Recognizing a helical surface on a Nonomuraea sigma factor

A surface that mixes hydrocarbon with charge poses a double problem: a partner must cover the nonpolar side chains closely without stranding charged groups away from water. Here the surface is a largely helical site on a sigma-70 family RNA polymerase sigma factor from an unclassified Nonomuraea, and the partner is a 68-residue minibinder. However plausible, the structures and binding effects described are computed, not measured.

Target (possibly one domain of the protein): MPPSIPDPGHFMDALIDARAVKPLIDALPPRGKHTLLLRFSADRSQAEIAGELGISQMHVSRILRAVLTQIRQALTAQ

Starting binder: SSEEFEKIIESFRNAKRELAKGVSEEEALAIIKELRAEIEELENPEVKERARWILVRGQILFAIAQGQ

This is the structural model for those sequences.
């Protein structure tokens, strides 16, 4: 059975033991990786990212959705 | 591991317990923001960088679990 994505109550246990996520982040296309890290590492809102990158907030949302989907699919294939 | 790393891991465990109570998205984001602030107060740069990556991975998994 492939590993499931943990619910919010279990995410820390999965995070501490889930060494596979960093390579999946590193495998993202450059804009996708940059946008992901601005959102989650630098804690920028989607509106702030849009202003910083000079693109629409809708475009930022689409990029983030795409990269999160890519990571989810890779995690479920494992 | 360093005393700082064990302390920050306990903070991650406490955040997990709070999130398990079935909090709103707003409350979950506040818990994560407080955890980030605690990480940025760490003095050991290696521990700080490790903790930052743990938080990033957790936030990604949390977003995936919420269907984003």
């Amino acid at each position: 059975m492939p590993p499931s994505i943990p619910d919010p109550g279990h995410f820390m246990d999965a995070l501490i033991d889930a060494r596979a996520v960093k390579p999946l982040i590193d495998a993202l296309p450059p804009r996708g990786k940059h946008t992901l890290l601005l959102r989650f590492s630098a804690d920028r809102s989607q509106a702030e990212i849009a202003g910083e990158l000079g693109i629409s907030q809708m475009h930022v949302s689409r990029i983030l959705r795409a990269v999160l989907t890519q990571i989810r699919q890779a995690l479920t294939a494992q | 591991s360093s005393e700082e790393f064990e302390k920050i891991i306990e903070s991650f465990r406490n955040a997990k317990r709070e999130l398990a109570k079935g909090v709103s998205e707003e409350e979950a984001l506040a818990i994560i923001k407080e955890l980030r602030a605690e990480i940025e107060e760490l003095e050991n740069p290696e521990v700080k960088e490790r903790a930052r990556w743990i938080l990033v991975r957790g936030q990604i998994l949390f977003a995936i679990a919420q269907g984003q």

Each candidate carries replacements in the incumbent, the best binder so far, and is compared with it.

1. Put simply, threonine in place of Val56, tyrosine in place of Gly58 and lysine in place of Gln59 make the binder's predicted grip far tighter. The starting design has no reliable docking position. Now Thr56 rests on target Phe40 and Ser41, and Tyr58 on target Ala18. Lys59 lies along target Phe40, hydrogen-bonds to its backbone and forms a salt bridge with target Asp43, plausibly fixing the third helix in place. All three replacements enter the incumbent.

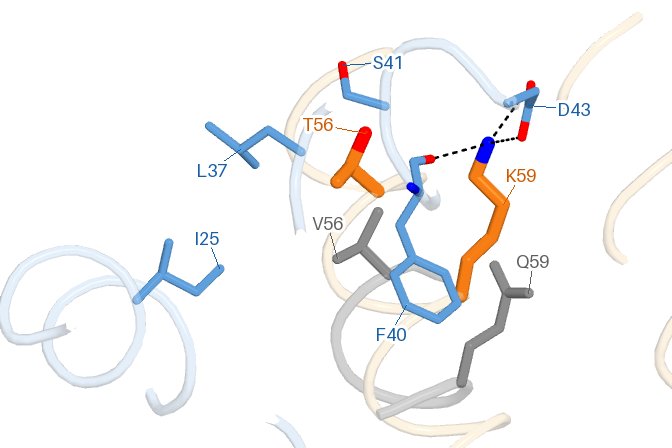
Threonine in place of Val56 and lysine in place of Gln59 near target Phe40, Ser41 and Asp43, with old side chains gray, new ones orange and target residues blue. Each close-up shows one of several predicted models, with close polar atoms joined by dashes; the text follows the consensus of the predictions, so the two can differ.

2. The binder with alanine in place of Lys16, aspartate in place of Glu25 and arginine in place of Gln66 roughly matches the incumbent in predicted binding. Lys16 only grazes target Leu15 and Ile16, and none of the new residues makes lasting contact, so little seems at stake despite a shift in pose. The incumbent stays.

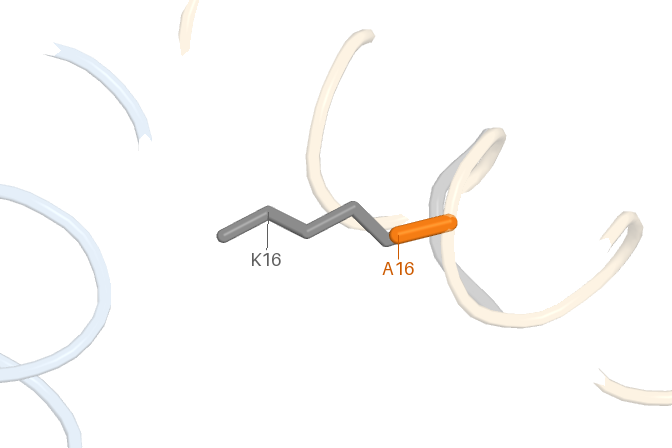
Alanine in place of Lys16, with no target residue near enough to draw.

3. The variant with proline in place of Arg57, valine in place of Ile60, glycine in place of Ala63 and leucine in place of Ile64 models as a severely compromised binder. No reliable pose remains. In the incumbent, Ile60 fits against target Ile25, Leu36 and Phe40, and Ile64 against target Phe11, Leu68, Ile71 and Arg72. Proline and glycine probably destabilize the helix presenting both.

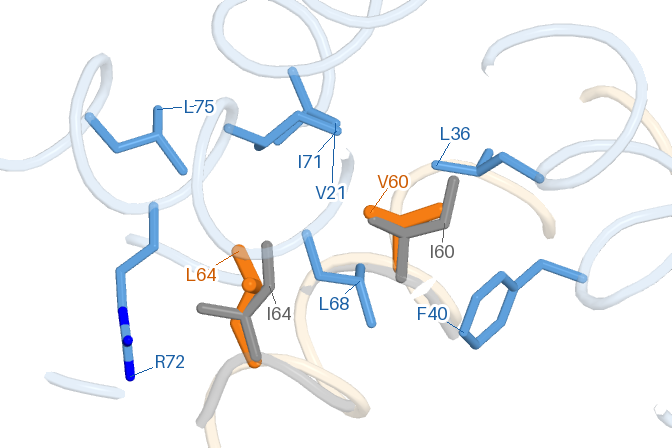
Valine in place of Ile60 and leucine in place of Ile64 near target Leu36, Phe40, Leu68 and Ile71.

4. Isoleucine in place of Leu61, aspartate in place of Ala63, leucine in place of Ile64 and valine in place of Ala65 make predicted binding far weaker. The binder shifts: position 61 leaves target Leu15, Ala18 and Val21, position 64 loses target Phe11 and Ile71, and position 65 also loses Phe11. Asp63 sets a charge against target Phe40. Even exchanging isomers may spoil a close fit.

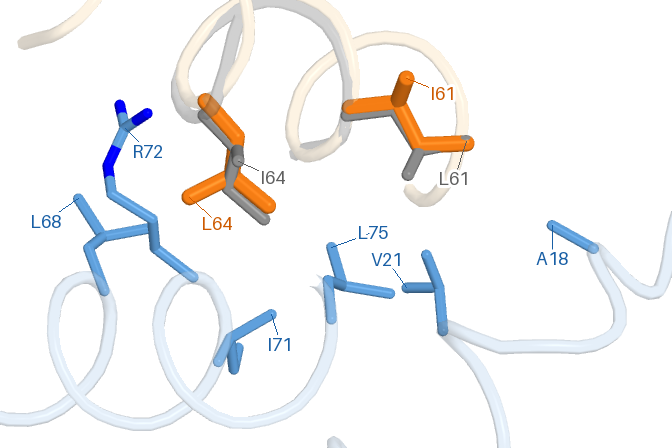
Leucine in place of Ile64 and isoleucine in place of Leu61 near target Val21, Leu68 and Arg72.

5. The binder with methionine in place of Ala20, phenylalanine in place of Arg57 and tyrosine in place of Ile60 is predicted to underperform the incumbent by far. It finds no dependable pose. Rings replace side chains that lie against target Ala18 and Lys22 (Arg57) and target Ile25, Leu36 and Phe40 (Ile60), suggesting crowding.

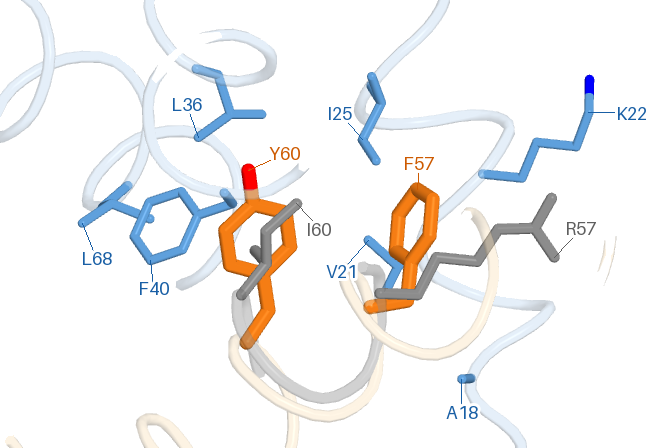
Tyrosine in place of Ile60 and phenylalanine in place of Arg57, overlaid near target Lys22, Ile25 and Phe40.

6. The variant with isoleucine in place of Trp53, asparagine in place of Lys59 and glutamate in place of Gln68 models as a much poorer binder. Ile53 lacks the tryptophan's contact with target Leu37. Asn59 preserves the backbone hydrogen bond to target Phe40 but, being neutral, forfeits the salt bridge to target Asp43. Either loss could matter; Glu68 remains peripheral.

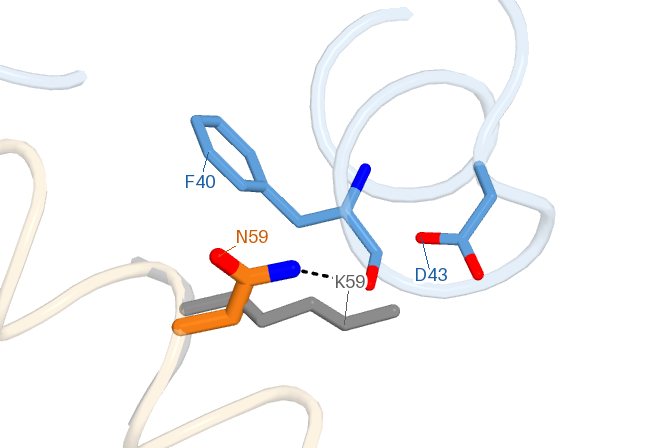
Asparagine in place of Lys59 beside target Phe40 and Asp43.

7. Put simply, arginine in place of Lys16, lysine in place of Glu43 and isoleucine in place of Thr56 loosen the predicted grip. Arg16 reaches target Met12, Lys43 makes no lasting contact, and Ile56 keeps the threonine's partners. Farther along, Leu61 loses target Val21 and Ile64 loses target Ile71, so the cost may be indirect.

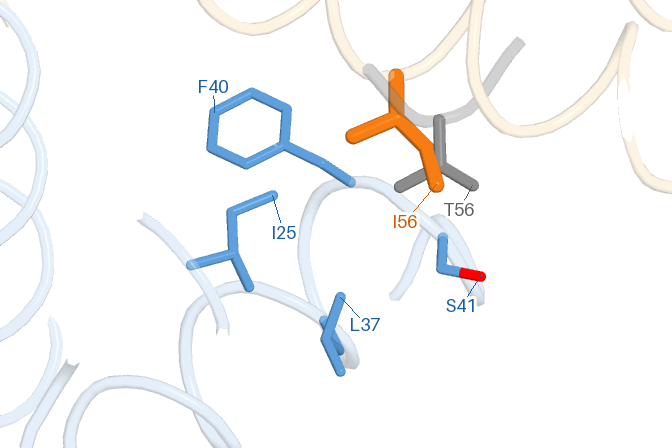
Isoleucine in place of Thr56 beside target Phe40 and Ser41.

8. The binder with phenylalanine in place of Lys16, glutamate in place of Arg36, aspartate in place of Arg57 and phenylalanine in place of Leu61 underperforms the incumbent in the prediction. Glu36 turns a salt bridge with target Asp43 into a meeting of like charges. As the pose shifts, Phe61 abandons target Leu15, Ala18 and Val21 for Pro2, Ile5 and Phe11. New contacts, including Phe16 on target Pro8 and Met12 and Asp57 on target Leu15 and Val21, apparently fail to compensate.

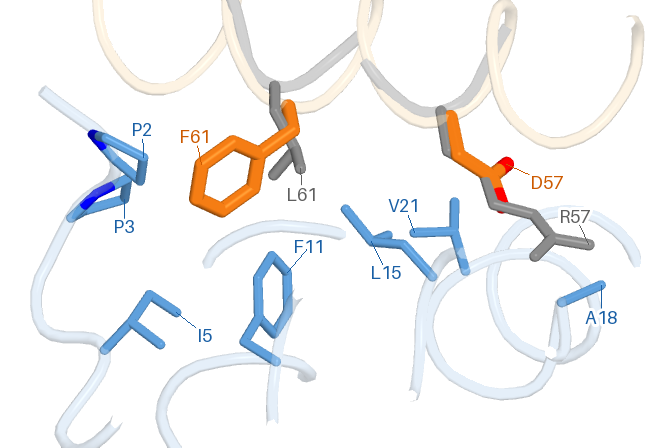
Phenylalanine in place of Leu61 and aspartate in place of Arg57 near target Ile5, Phe11, Leu15 and Val21.

9. The variant with arginine in place of Lys59, histidine in place of Leu61 and serine in place of Gln68 models as a greatly weakened binder. Arg59 retains the lysine's interactions but approaches the like charge of target Arg39. The more polar His61 merely brushes target Val21, and Ile64 slips off target Leu68. Repulsion and lost packing may both contribute.

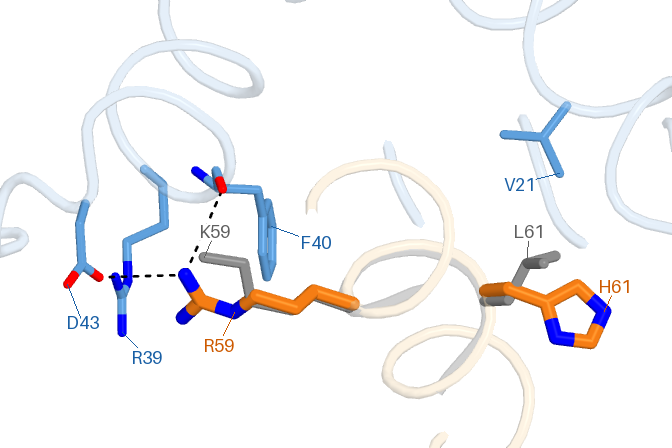
Arginine in place of Lys59 and histidine in place of Leu61 near target Val21, Arg39, Phe40 and Asp43.

10. Alanine in place of Lys16, aspartate in place of Glu25, lysine in place of Arg36 and leucine in place of Phe62 tighten predicted binding. In a shifted pose, Ala16 meets target Met12 and Lys36 preserves the salt bridge to target Asp43; Asp25 and Leu62 have no steady partner. The first two replacements bring no gain in candidate 2, which points toward the other two, but the contacts offer no clear explanation. This becomes the incumbent.

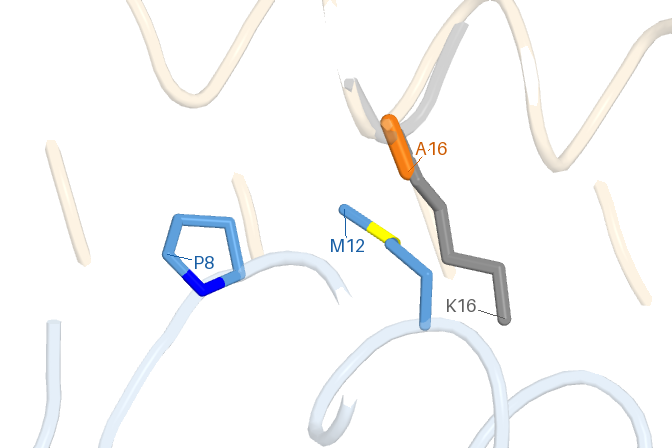
Alanine in place of Lys16 near target Pro8 and Met12.

11. The binder with tyrosine in place of Ala20, phenylalanine in place of Lys59 and methionine in place of Ile60 is predicted to fall far short of the incumbent. No credible pose emerges. Phenylalanine cannot pair with target Asp43, methionine alters the shape presented to target Leu36 and Phe40, and tyrosine may crowd target Pro8.

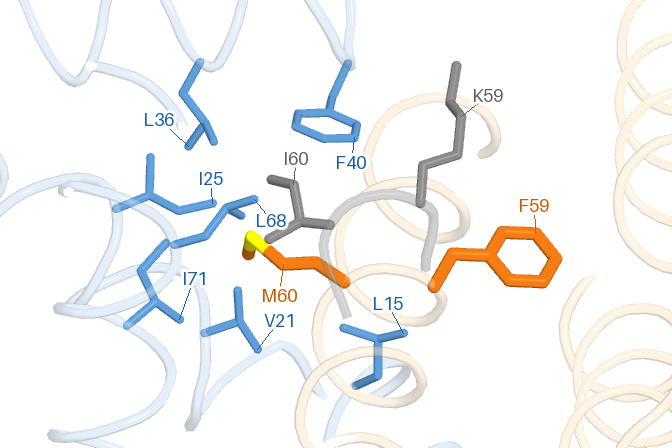
Methionine in place of Ile60 and phenylalanine in place of Lys59, overlaid near target Leu36 and Phe40.

12. The variant with valine in place of Ala20, phenylalanine in place of Tyr58, valine in place of Ile64 and aspartate in place of Ala65 models as a compromised binder. Val20 and Val64 keep their predecessors' partners, while Phe58 trades target Met12 for Phe11. Val64 may fill its space less completely, and Asp65 brings a carboxylate against nonpolar target Ile5.

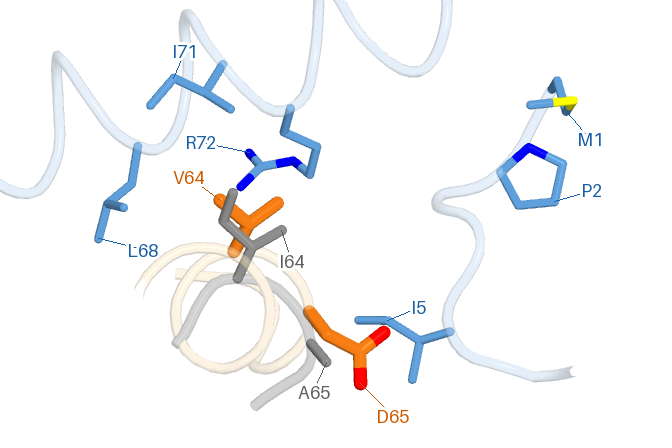
Valine in place of Ile64 and aspartate in place of Ala65 near target Ile5, Leu68, Ile71 and Arg72.

13. Put simply, phenylalanine in place of Tyr58, tryptophan in place of Ile60 and phenylalanine in place of Ile64 make the predicted hold far weaker. Docking becomes uncertain. The spaces beside target Leu36 and Phe40, and beside target Leu68 and Ile71, accept isoleucine but probably cannot take both rings.

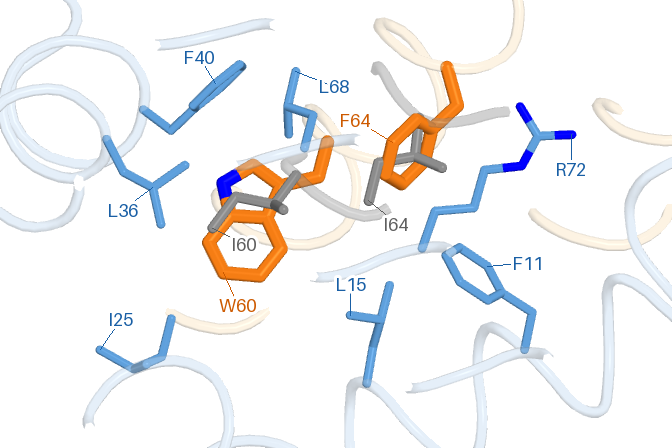
Tryptophan in place of Ile60 and phenylalanine in place of Ile64 near target Leu36, Phe40 and Leu68.

14. The binder with proline in place of Ala16, asparagine in place of Ile54 and isoleucine in place of Lys59 trails the incumbent by far in predicted binding. It has no settled pose. Ile59 removes the charge facing target Asp43, and proline may distort the first helix where it meets target Met12.

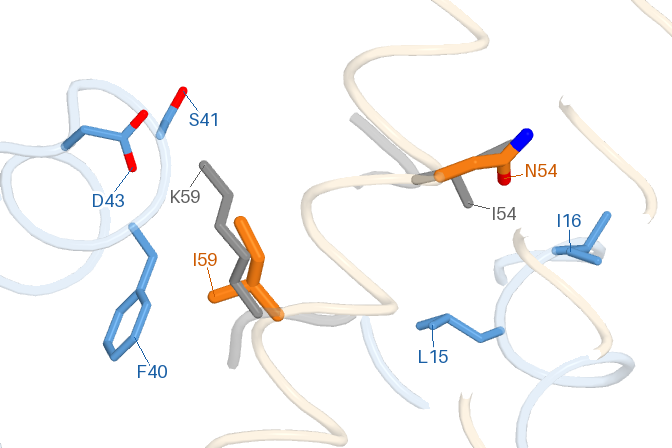
Isoleucine in place of Lys59 and asparagine in place of Ile54, overlaid near target Ile16, Phe40 and Asp43.

15. The variant with methionine in place of Phe12, leucine in place of Arg57, glutamate in place of Leu61 and valine in place of Ala63 models as a severely compromised binder. It docks differently. Leu57 finds target Phe11, Leu15, Leu36 and Ile71, while Glu61 leaves target Leu15 and Val21 and pairs with target Arg72. Val63 loses target Phe40. Attractive new contacts need not repay an abandoned fit.

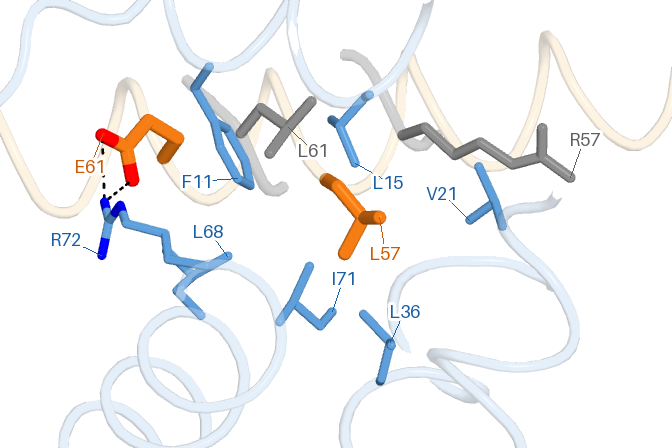
Leucine in place of Arg57 and glutamate in place of Leu61 near target Phe11, Leu15 and Arg72.

16. Aspartate in place of Leu19, valine in place of Arg57, valine in place of Ile60 and tyrosine in place of Leu61 greatly weaken predicted binding. Both valines still touch the target, but Tyr61 keeps only target Phe11, losing Leu15 and Val21. The ring may fit poorly, and Asp19, though without a partner, could unsettle the binder's own helix.

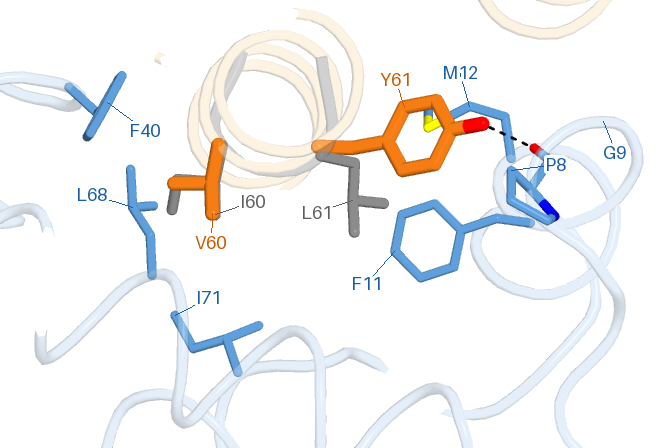
Valine in place of Ile60 and tyrosine in place of Leu61 near target Phe11, Phe40 and Ile71.

17. The binder with aspartate in place of Asn44, glutamate in place of Arg57 and valine in place of Tyr58 is predicted to outbind the incumbent. Glu57 lies against target Leu15 and Val21 and hydrogen-bonds to the backbone of target Lys22. Val58 only skims the tyrosine's partners, target Met12 and Leu15, and Asp44 makes no lasting contact. The smaller valine may let the helix settle, since Arg50 gains a hydrogen bond to the backbone of target Ile16 and Ile54 meets the same residue. No replacement is isolated, and all are kept.

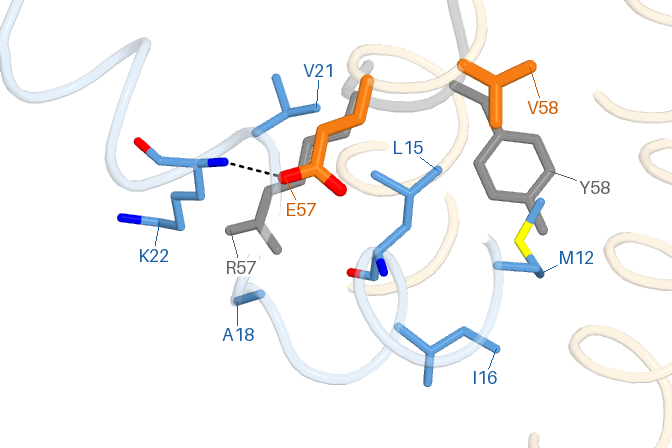
Glutamate in place of Arg57 and valine in place of Tyr58 near target Met12, Leu15, Val21 and Lys22.

Candidate 17 is the best overall, with a confidently modelled interface and predicted binding far above that of the start.

Final binder: SSEEFEKIIESFRNAARELAKGVSDEEALAIIKELKAEIEELEDPEVKERARWILTEVKILLAIAQGQ

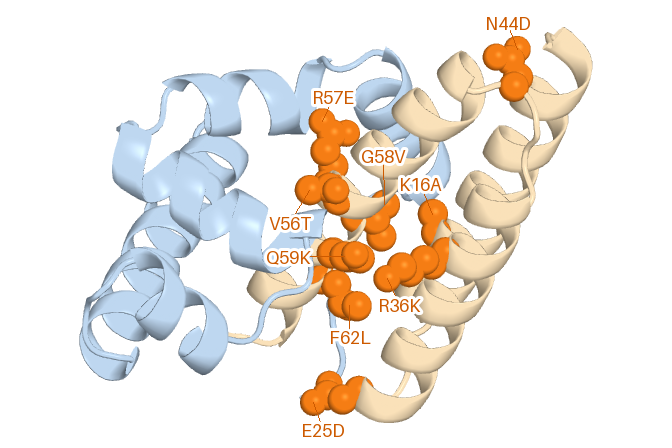
The final complex, with the target pale blue, the binder pale orange and side chains that differ from the start as orange spheres.

The predictions favor a binder whose third helix carries the interface with closely fitted aliphatic side chains: Ile60 against target Ile25, Leu36 and Phe40; Leu61 against target Phe11, Leu15 and Val21; and Ile64 against target Leu68, Ile71 and Arg72. Trp53, Thr56 and the small Ala63 extend this face, while the first helix covers target Pro8, Met12 and Ile16.

Among polar groups, they favor lysines at binder positions 36 and 59 facing target Asp43, and side chains that reach the target's backbone, as Arg50, Glu57 and Lys59 do. Because replacements come in groups, each preference is an inference. The modelled results argue against rings at binder positions 60, 61 and 64, polar groups at 61, negative charge near target Asp43, replacing Lys59, and proline or glycine within the contacting helices.